The starting design is a 63-residue minibinder that lays two helices against mouse tRNA methyltransferase 10 homolog C, specifically its SAM-dependent MTase TRM10-type domain. Every structure here is a computed model, and every effect on binding is predicted from those models rather than measured.

Target: LGWKGVQAMQFGQPLVFDMAYDNYMKPSELQNTVSQLLESEGWNRRNVDPFHIYFCNLKIDSAYHRELVKRYREKWDKLLLTATEKSPVDLFPKDSIIYLTADSPNVMTTFKHDKIYIIGSFVDKNTQTGTSLAKAKRLNIATECLPLDKYLQWEIGNKNLTLDQMIRILLCLKNTGNWEEALKFVPRRKHTG

Starting design: MTKEELVEAAAEALGVKYFFLERAEEKAKKGGEQDLKDFKAFLKRAKKAYELFVKYLKEAEKQ

Predicted starting complex, target first:
Amino acid sequence: LGWKGVQAMQFGQPLVFDMAYDNYMKPSELQNTVSQLLESEGWNRRNVDPFHIYFCNLKIDSAYHRELVKRYREKWDKLLLTATEKSPVDLFPKDSIIYLTADSPNVMTTFKHDKIYIIGSFVDKNTQTGTSLAKAKRLNIATECLPLDKYLQWEIGNKNLTLDQMIRILLCLKNTGNWEEALKFVPRRKHTG
Amino acid sequence: MTKEELVEAAAEALGVKYFFLERAEEKAKKGGEQDLKDFKAFLKRAKKAYELFVKYLKEAEKQ
């Protein structure tokens, strides 16, 4: 029984996956994104203090919705998360929201337990540069990026992380407050330490 | 899931919330505005976890 998930839905800190990016992805990229969402849900469910996961902007019969239902099958209706067509700004006060985007000029210094973090649910492709930052600006909500340059000697590639890497980092940081431990989930091929 | 099993699960969840609440309280004693905001968030969550525990305890007593 997933009791931690039931409790998180009643009083866990929200974490939002924004499902408004289907027009920015090829079908294979969307399938990859959904795989990362499945992994993310799994890591969250196994944590000692899970987030209350929200899938927001999830339109009925969208490509996201069809792929999620396909992958979860009968379990889809039993998942311990909130799936909704509503935007996160319809659910939460704007001043409590922080949109996480690698393009943000504002570097996260500490994990904020009173905030609702949003992750844009799309695969790491350079052709969508700045899309999530622009969306957050249009919604007039705060943004932050992870302090990768501060803690890691970044060598190659872009600083976009997979959705499962993001939630593993956030879960570790939420539980420990330790950036060095949390950033161990960044792939080693992108930095030397 | 029996009502007793629900009570036990709610008690475990409450214990986890109180562990994090205690840590947040210690940080707020020495910290700034964000640490106080974090403490208030943990306090709110612990109160809700306690309310859920009491609810399940009362349901188990109704037989």

The binder's first helix runs past target Trp3, Gln7, Val48 and Asp49. Its second helix meets the target loop from Lys112 to Asp114, where binder Asp38 and Arg45 hydrogen-bond to the backbone of target His113. Both helices touch target Phe11. This design is the first template, meaning the best so far, to which each round's swaps are applied.

Round 1 tries Phe20Tyr + Lys48Glu + Leu52Gln. Binder Phe20 rests against target Asp49 and Asn175, Lys48 against target Phe11, and Leu52 against target Gln10 and Phe11. Applied to the template, the set is predicted to be about binding-neutral, and it is not kept. Tyr20 still meets target Asp49, and both new polar residues still meet target Phe11, which may be why little changes.

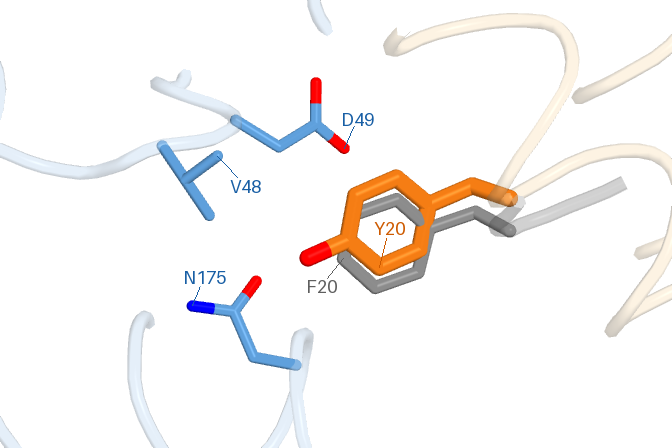
Phe20Tyr beside target Val48, Asp49 and Asn175, with the old side chain gray, the new one orange and target residues blue. These views use one predicted model apiece and draw its polar contacts as dashes; the text goes by what most predictions agree on, which may be fewer bonds.

Round 2 tries Lys17Gln + Phe20Tyr + Lys48Val + Leu52Phe. It revisits those three positions and adds Lys17, which lies on target Phe11 and forms a salt bridge with target Asp49. Following these swaps, predicted binding is reduced, so the template stands. Gln17 only grazes target Asp49, Tyr20 lies against it, Val48 meets target Phe11, and Phe52 meets target Ala8 and Phe11. Losing the lysine's contacts may contribute, but no swap is isolated.

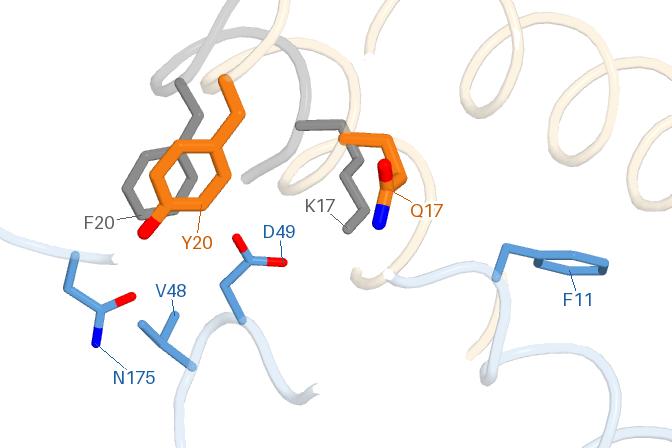
Phe20Tyr and Lys17Gln with target Phe11, Val48, Asp49 and Asn175.

Round 3 tries Ala9Met + Lys17Phe + Leu52Phe. Ala9 touches target Trp3, Lys17 spans target Phe11 and Asp49, and Leu52 covers target Gln10 and Phe11. The combination leaves the design a stronger binder in the prediction, and it becomes the template. Phe52 lies on target Phe11, while neither Met9 nor Phe17 finds a lasting contact. The binder shifts, bringing Val16 onto target Phe11, Phe19 onto target Asp49 and Phe20 onto target Trp3. The gain may come from this new seating, which does without the Lys17 salt bridge.

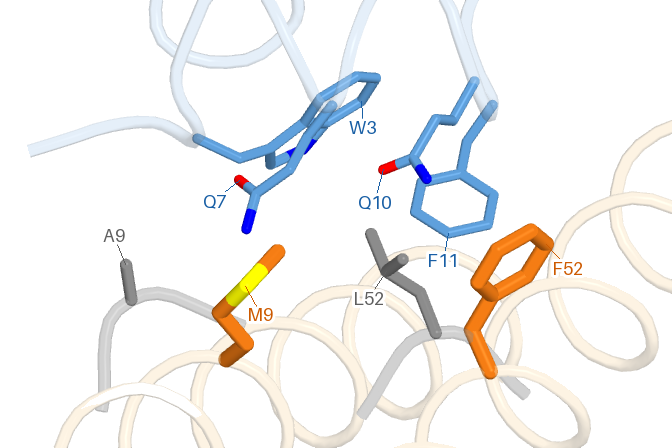
Leu52Phe and Ala9Met with target Trp3, Gln7, Gln10 and Phe11.

Round 4 tries Glu12His + Lys27Tyr + Arg45Leu. Glu12 pairs with target Lys4 and hydrogen-bonds to target Gln7, Lys27 brushes target His113, and Arg45 lies along target Gln13 while bonding to the target's His113 backbone. Under these swaps, computed affinity goes down sharply, and they are dropped. The model cannot place the binder reliably, so there are no new contacts to read. One possible cause is that a leucine side chain cannot replace arginine's hydrogen bond.

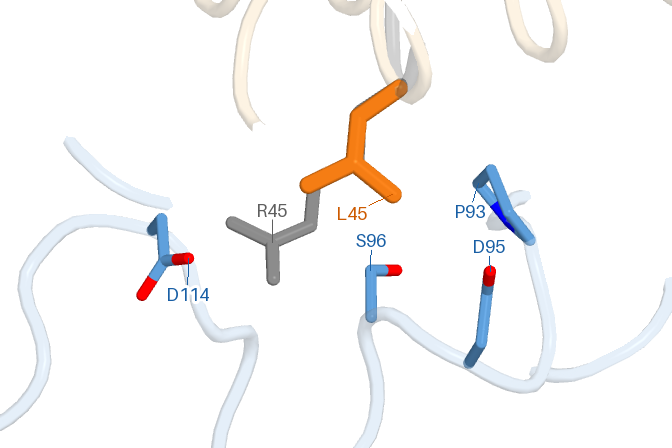
Arg45Leu, with the old binder overlaid on the new pose, near target Pro93, Asp95, Ser96 and Asp114.

Round 5 tries Glu12Val alone, replacing the partner of target Lys4 and Gln7. According to the prediction, it makes the binder slightly better at holding the target, and it is carried forward. Val12 sits against target Lys4, Met9 now reaches target Trp3 and Gln7, and Val16 adds target Ala8. A compact nonpolar side chain seems to let the helices fit together well enough to offset the lost salt bridge, a kind of interaction often worth little when exposed to water.

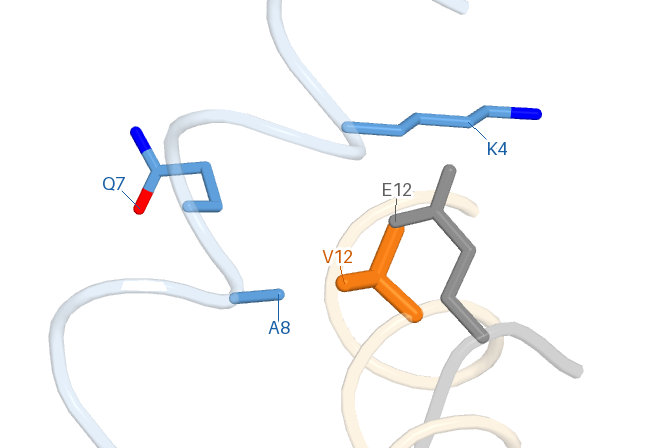
Glu12Val with target Lys4, Gln7 and Ala8.

Round 6 tries Val12Ser + Gln34Lys + Phe42Gln + Arg45Asn. Val12 touches target Lys4, Gln34 touches target Lys112 and bonds to target Asp114, and Phe42 and Arg45 both engage target His113. Applied to the template, the set strongly disfavors predicted binding and is discarded. No dependable pose emerges. Three swaps alter residues holding the same target loop, which suggests that this grip matters, though their shares cannot be separated.

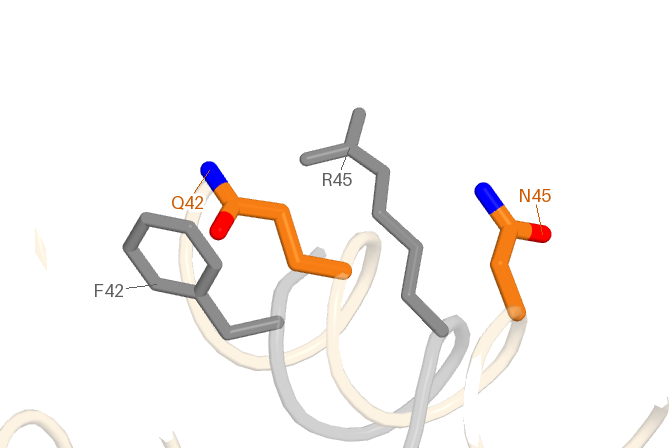
Arg45Asn and Phe42Gln, with the old binder overlaid on the new pose and no target residue near enough to draw.

Round 7 tries Met9Ala + Val16Met + Phe17Ser + Phe20Tyr. Met9 touches target Trp3 and Gln7, Val16 target Ala8 and Phe11, and Phe20 target Phe11, while Phe17 has no stable partner. Following these swaps, modelled binding is slightly enhanced, and all four enter the template. Tyr20 keeps target Phe11 and adds packing and a hydrogen bond with target Asp49. Met16 retains valine's partners, Ala9 touches target Trp3, and Ser17 remains unengaged. Tyrosine plausibly suits a spot between an aromatic ring and a carboxylate, but it also appears in rounds 1 and 2 without a gain, so it cannot take sole credit.

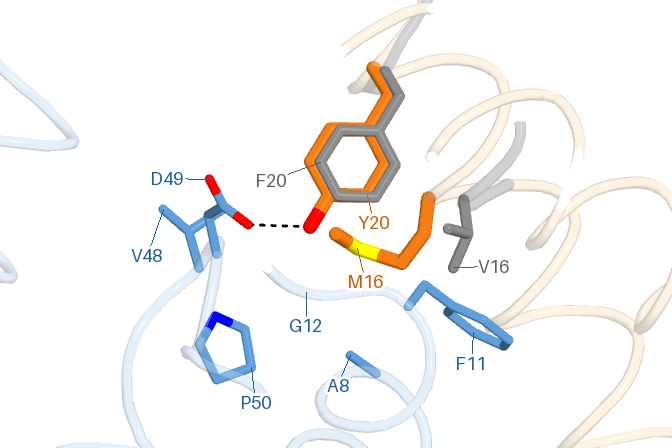
Phe20Tyr and Val16Met with target Ala8, Phe11, Val48 and Asp49.

Round 8 tries Asp38Glu + Arg45Lys + Lys48Glu + Phe52Ile. Asp38 and Arg45 bond to the target's His113 backbone, while Lys48 and Phe52 both contact target Gln10 and Phe11. The set leaves a much weaker predicted binder and is not adopted. Its position on the target becomes uncertain. The first two swaps preserve charge, but hydrogen bonds to a backbone depend on reach and angle, so even these may be disruptive. Losing the ring at binder position 52 could also matter.

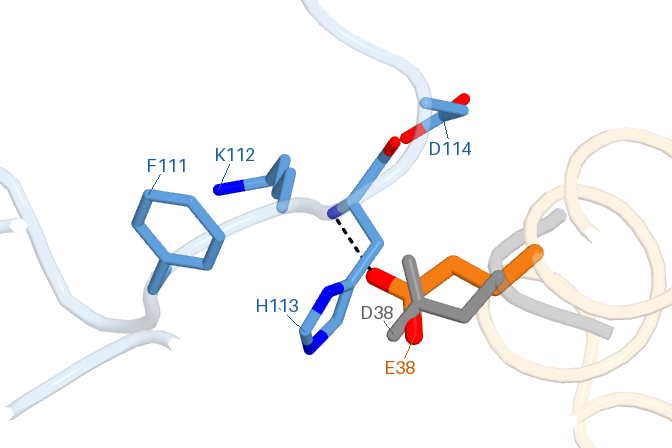
Asp38Glu with target Phe111, Lys112, His113 and Asp114.

Round 9 tries Glu8Gln + Met16Arg + Leu43Ile + Lys48Glu. Glu8 touches target Trp3, Met16 target Ala8 and Phe11, and Lys48 target Gln10 and Phe11; Leu43 has no regular contact. Under these swaps, expected affinity goes down slightly, and the template stays. Arg16 keeps methionine's partners and adds a salt bridge to target Asp49 and a bond to the target's Val48 backbone. Gln8 stays on target Trp3, and Ile43 and Glu48 are unengaged. However, Val12 leaves target Lys4 and Ala8, and Tyr20 loses packing with target Asp49, so the new polar bonds may come at the expense of fit.

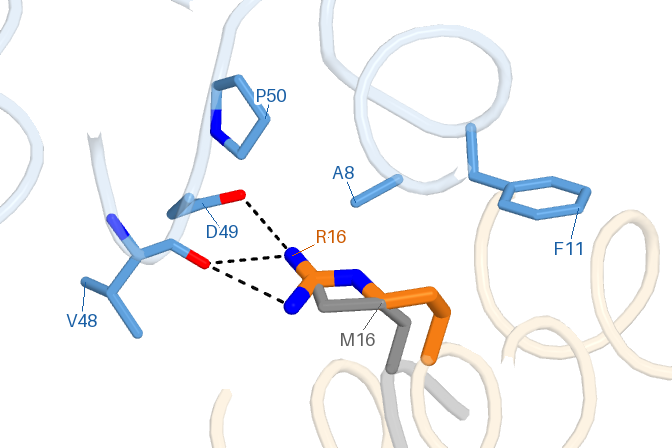
Met16Arg with target Ala8, Phe11, Val48 and Asp49.

Round 10 tries Val12Glu + Met16Val + Ser17Gln + Phe52Leu. Val12 and Met16 together cover target Lys4, Ala8 and Phe11, Phe52 covers target Gln10 and Phe11, and Ser17 is free. According to the prediction, the set makes the binder far worse at holding the target, and it is rejected. Glu12 moves to target Trp3 and Gln17 reaches target Phe11, but Val16 disengages, Leu52 only skims its partners, and Tyr20 comes off target Phe11. Thinner nonpolar cover around that ring is a likely cause.

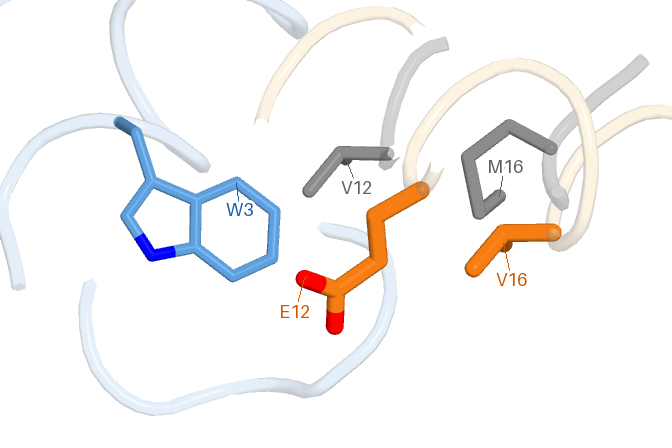
Val12Glu and Met16Val, with the old binder overlaid on the new pose, near target Trp3.

Round 11 tries Glu5Tyr + Met16Lys + Arg23Asp + Phe42Thr. Glu5 grazes target Trp3, Met16 lies on target Ala8 and Phe11, and Phe42 on target His113. Arg23 pairs with target Asp49 and bonds to the target's Lys174 backbone. Applied to the template, the swaps heavily disfavor computed binding and are set aside. The model settles on no trustworthy arrangement. Turning the partner of target Asp49 into another acid could cause repulsion, although two nonpolar contact residues are replaced as well.

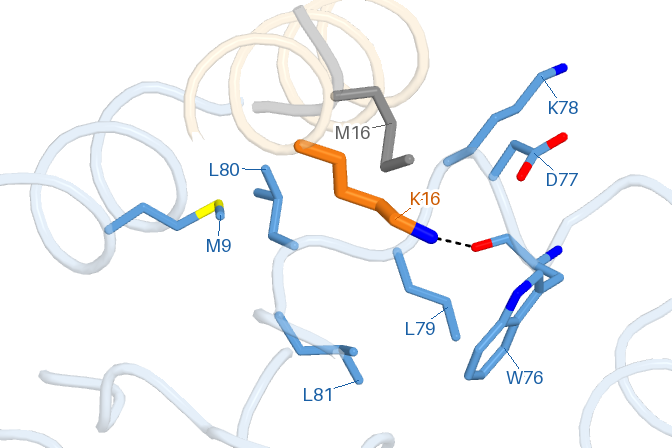
Met16Lys, with the old binder overlaid on the new pose, near target Met9 and the target stretch from Trp76 to Leu81.

Round 12 tries Lys48Glu alone. The lysine bonds to the target's Gln10 backbone and leans on target Phe11. Following the swap, predicted binding is essentially unaltered, and the template keeps lysine. Glu48 scarcely reaches target Phe11, and binder Tyr56 loses its bond to target Gln10. These contacts appear dispensable, which points to the accompanying swaps for the losses in rounds 8 and 9.

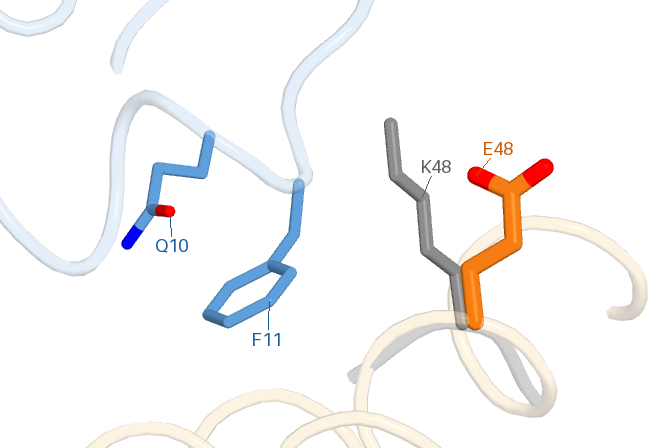
Lys48Glu with target Gln10 and Phe11.

Round 13 tries Glu5Leu + Val12Trp + Lys37His + Arg45Leu. Glu5 is at the edge of target Trp3, Val12 meets target Lys4 and Ala8, Lys37 target Asp114, and Arg45 target Gly12, Gln13 and His113. The set leaves a weaker binder in the model and is not kept. Leu5 rests on target Trp3, Trp12 touches target Lys4 and bonds to its backbone, and His37 keeps target Asp114. Leu45 retains only target Gly12, so the missing bond to target His113 may outweigh the additions.

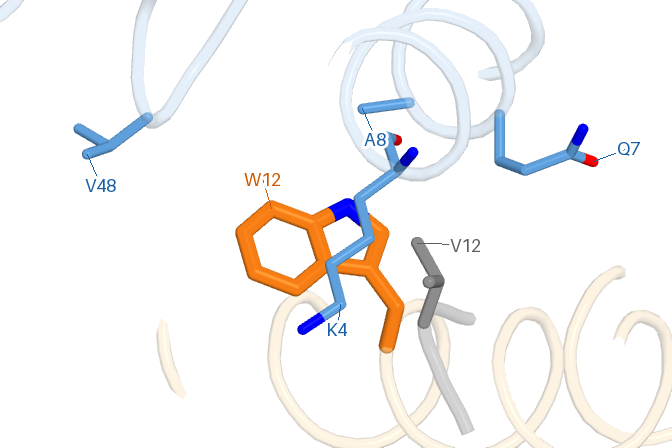
Val12Trp with target Lys4, Gln7, Ala8 and Val48.

Round 14 tries Tyr20His alone. The tyrosine lies against target Phe11 and Asp49 and hydrogen-bonds to the latter. Under this swap, predicted affinity goes down steeply, so tyrosine stays. His20 still bonds to target Asp49 but no longer touches target Phe11. The binder shifts, and Val12 loses target Lys4 and Ala8. The hydrogen bond alone appears insufficient: the larger, less polar ring shared by tyrosine and phenylalanine probably helps seat the helix.

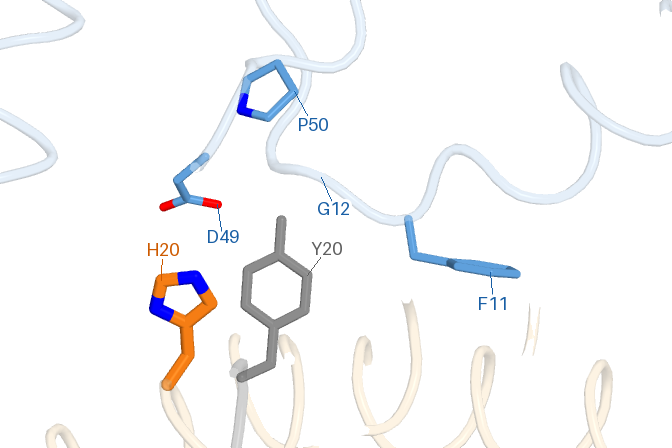
Tyr20His with target Phe11, Gly12, Asp49 and Pro50.

The best design overall is the template from round 7, which differs from the start by Glu12Val + Val16Met + Lys17Ser + Phe20Tyr + Leu52Phe. It is predicted to bind far better than the starting design, and its interface is modelled with confidence.

Final design: MTKEELVEAAAVALGMSYFYLERAEEKAKKGGEQDLKDFKAFLKRAKKAYEFFVKYLKEAEKQ

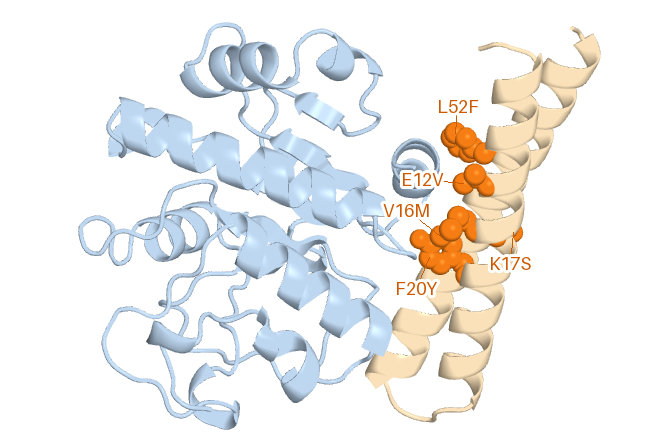
The whole final complex, with the target pale blue, the binder pale orange and side chains that differ from the start as orange spheres.

The predictions favor a binder that surrounds target Phe11 with nonpolar surface, supplied here by Ala13, Met16, Tyr20, Ala49 and Phe52. Single swaps give the clearest guidance: binder position 20 strongly prefers tyrosine to histidine, position 12 slightly prefers valine to glutamate, and position 48 tolerates a charge reversal. Target Asp49 is served by a hydrogen bond from binder Tyr20 and a salt bridge from binder Arg23.

At the target loop around His113, the predictions favor keeping the binder's hydrogen-bonding Gln34, Asp38 and Arg45 and its aromatic Phe42. Every set that replaces Arg45 fares worse, although that residue is never changed alone. The models argue against thinning the cover on target Phe11, placing an acid opposite target Asp49, or trading close packing for extra polar bonds.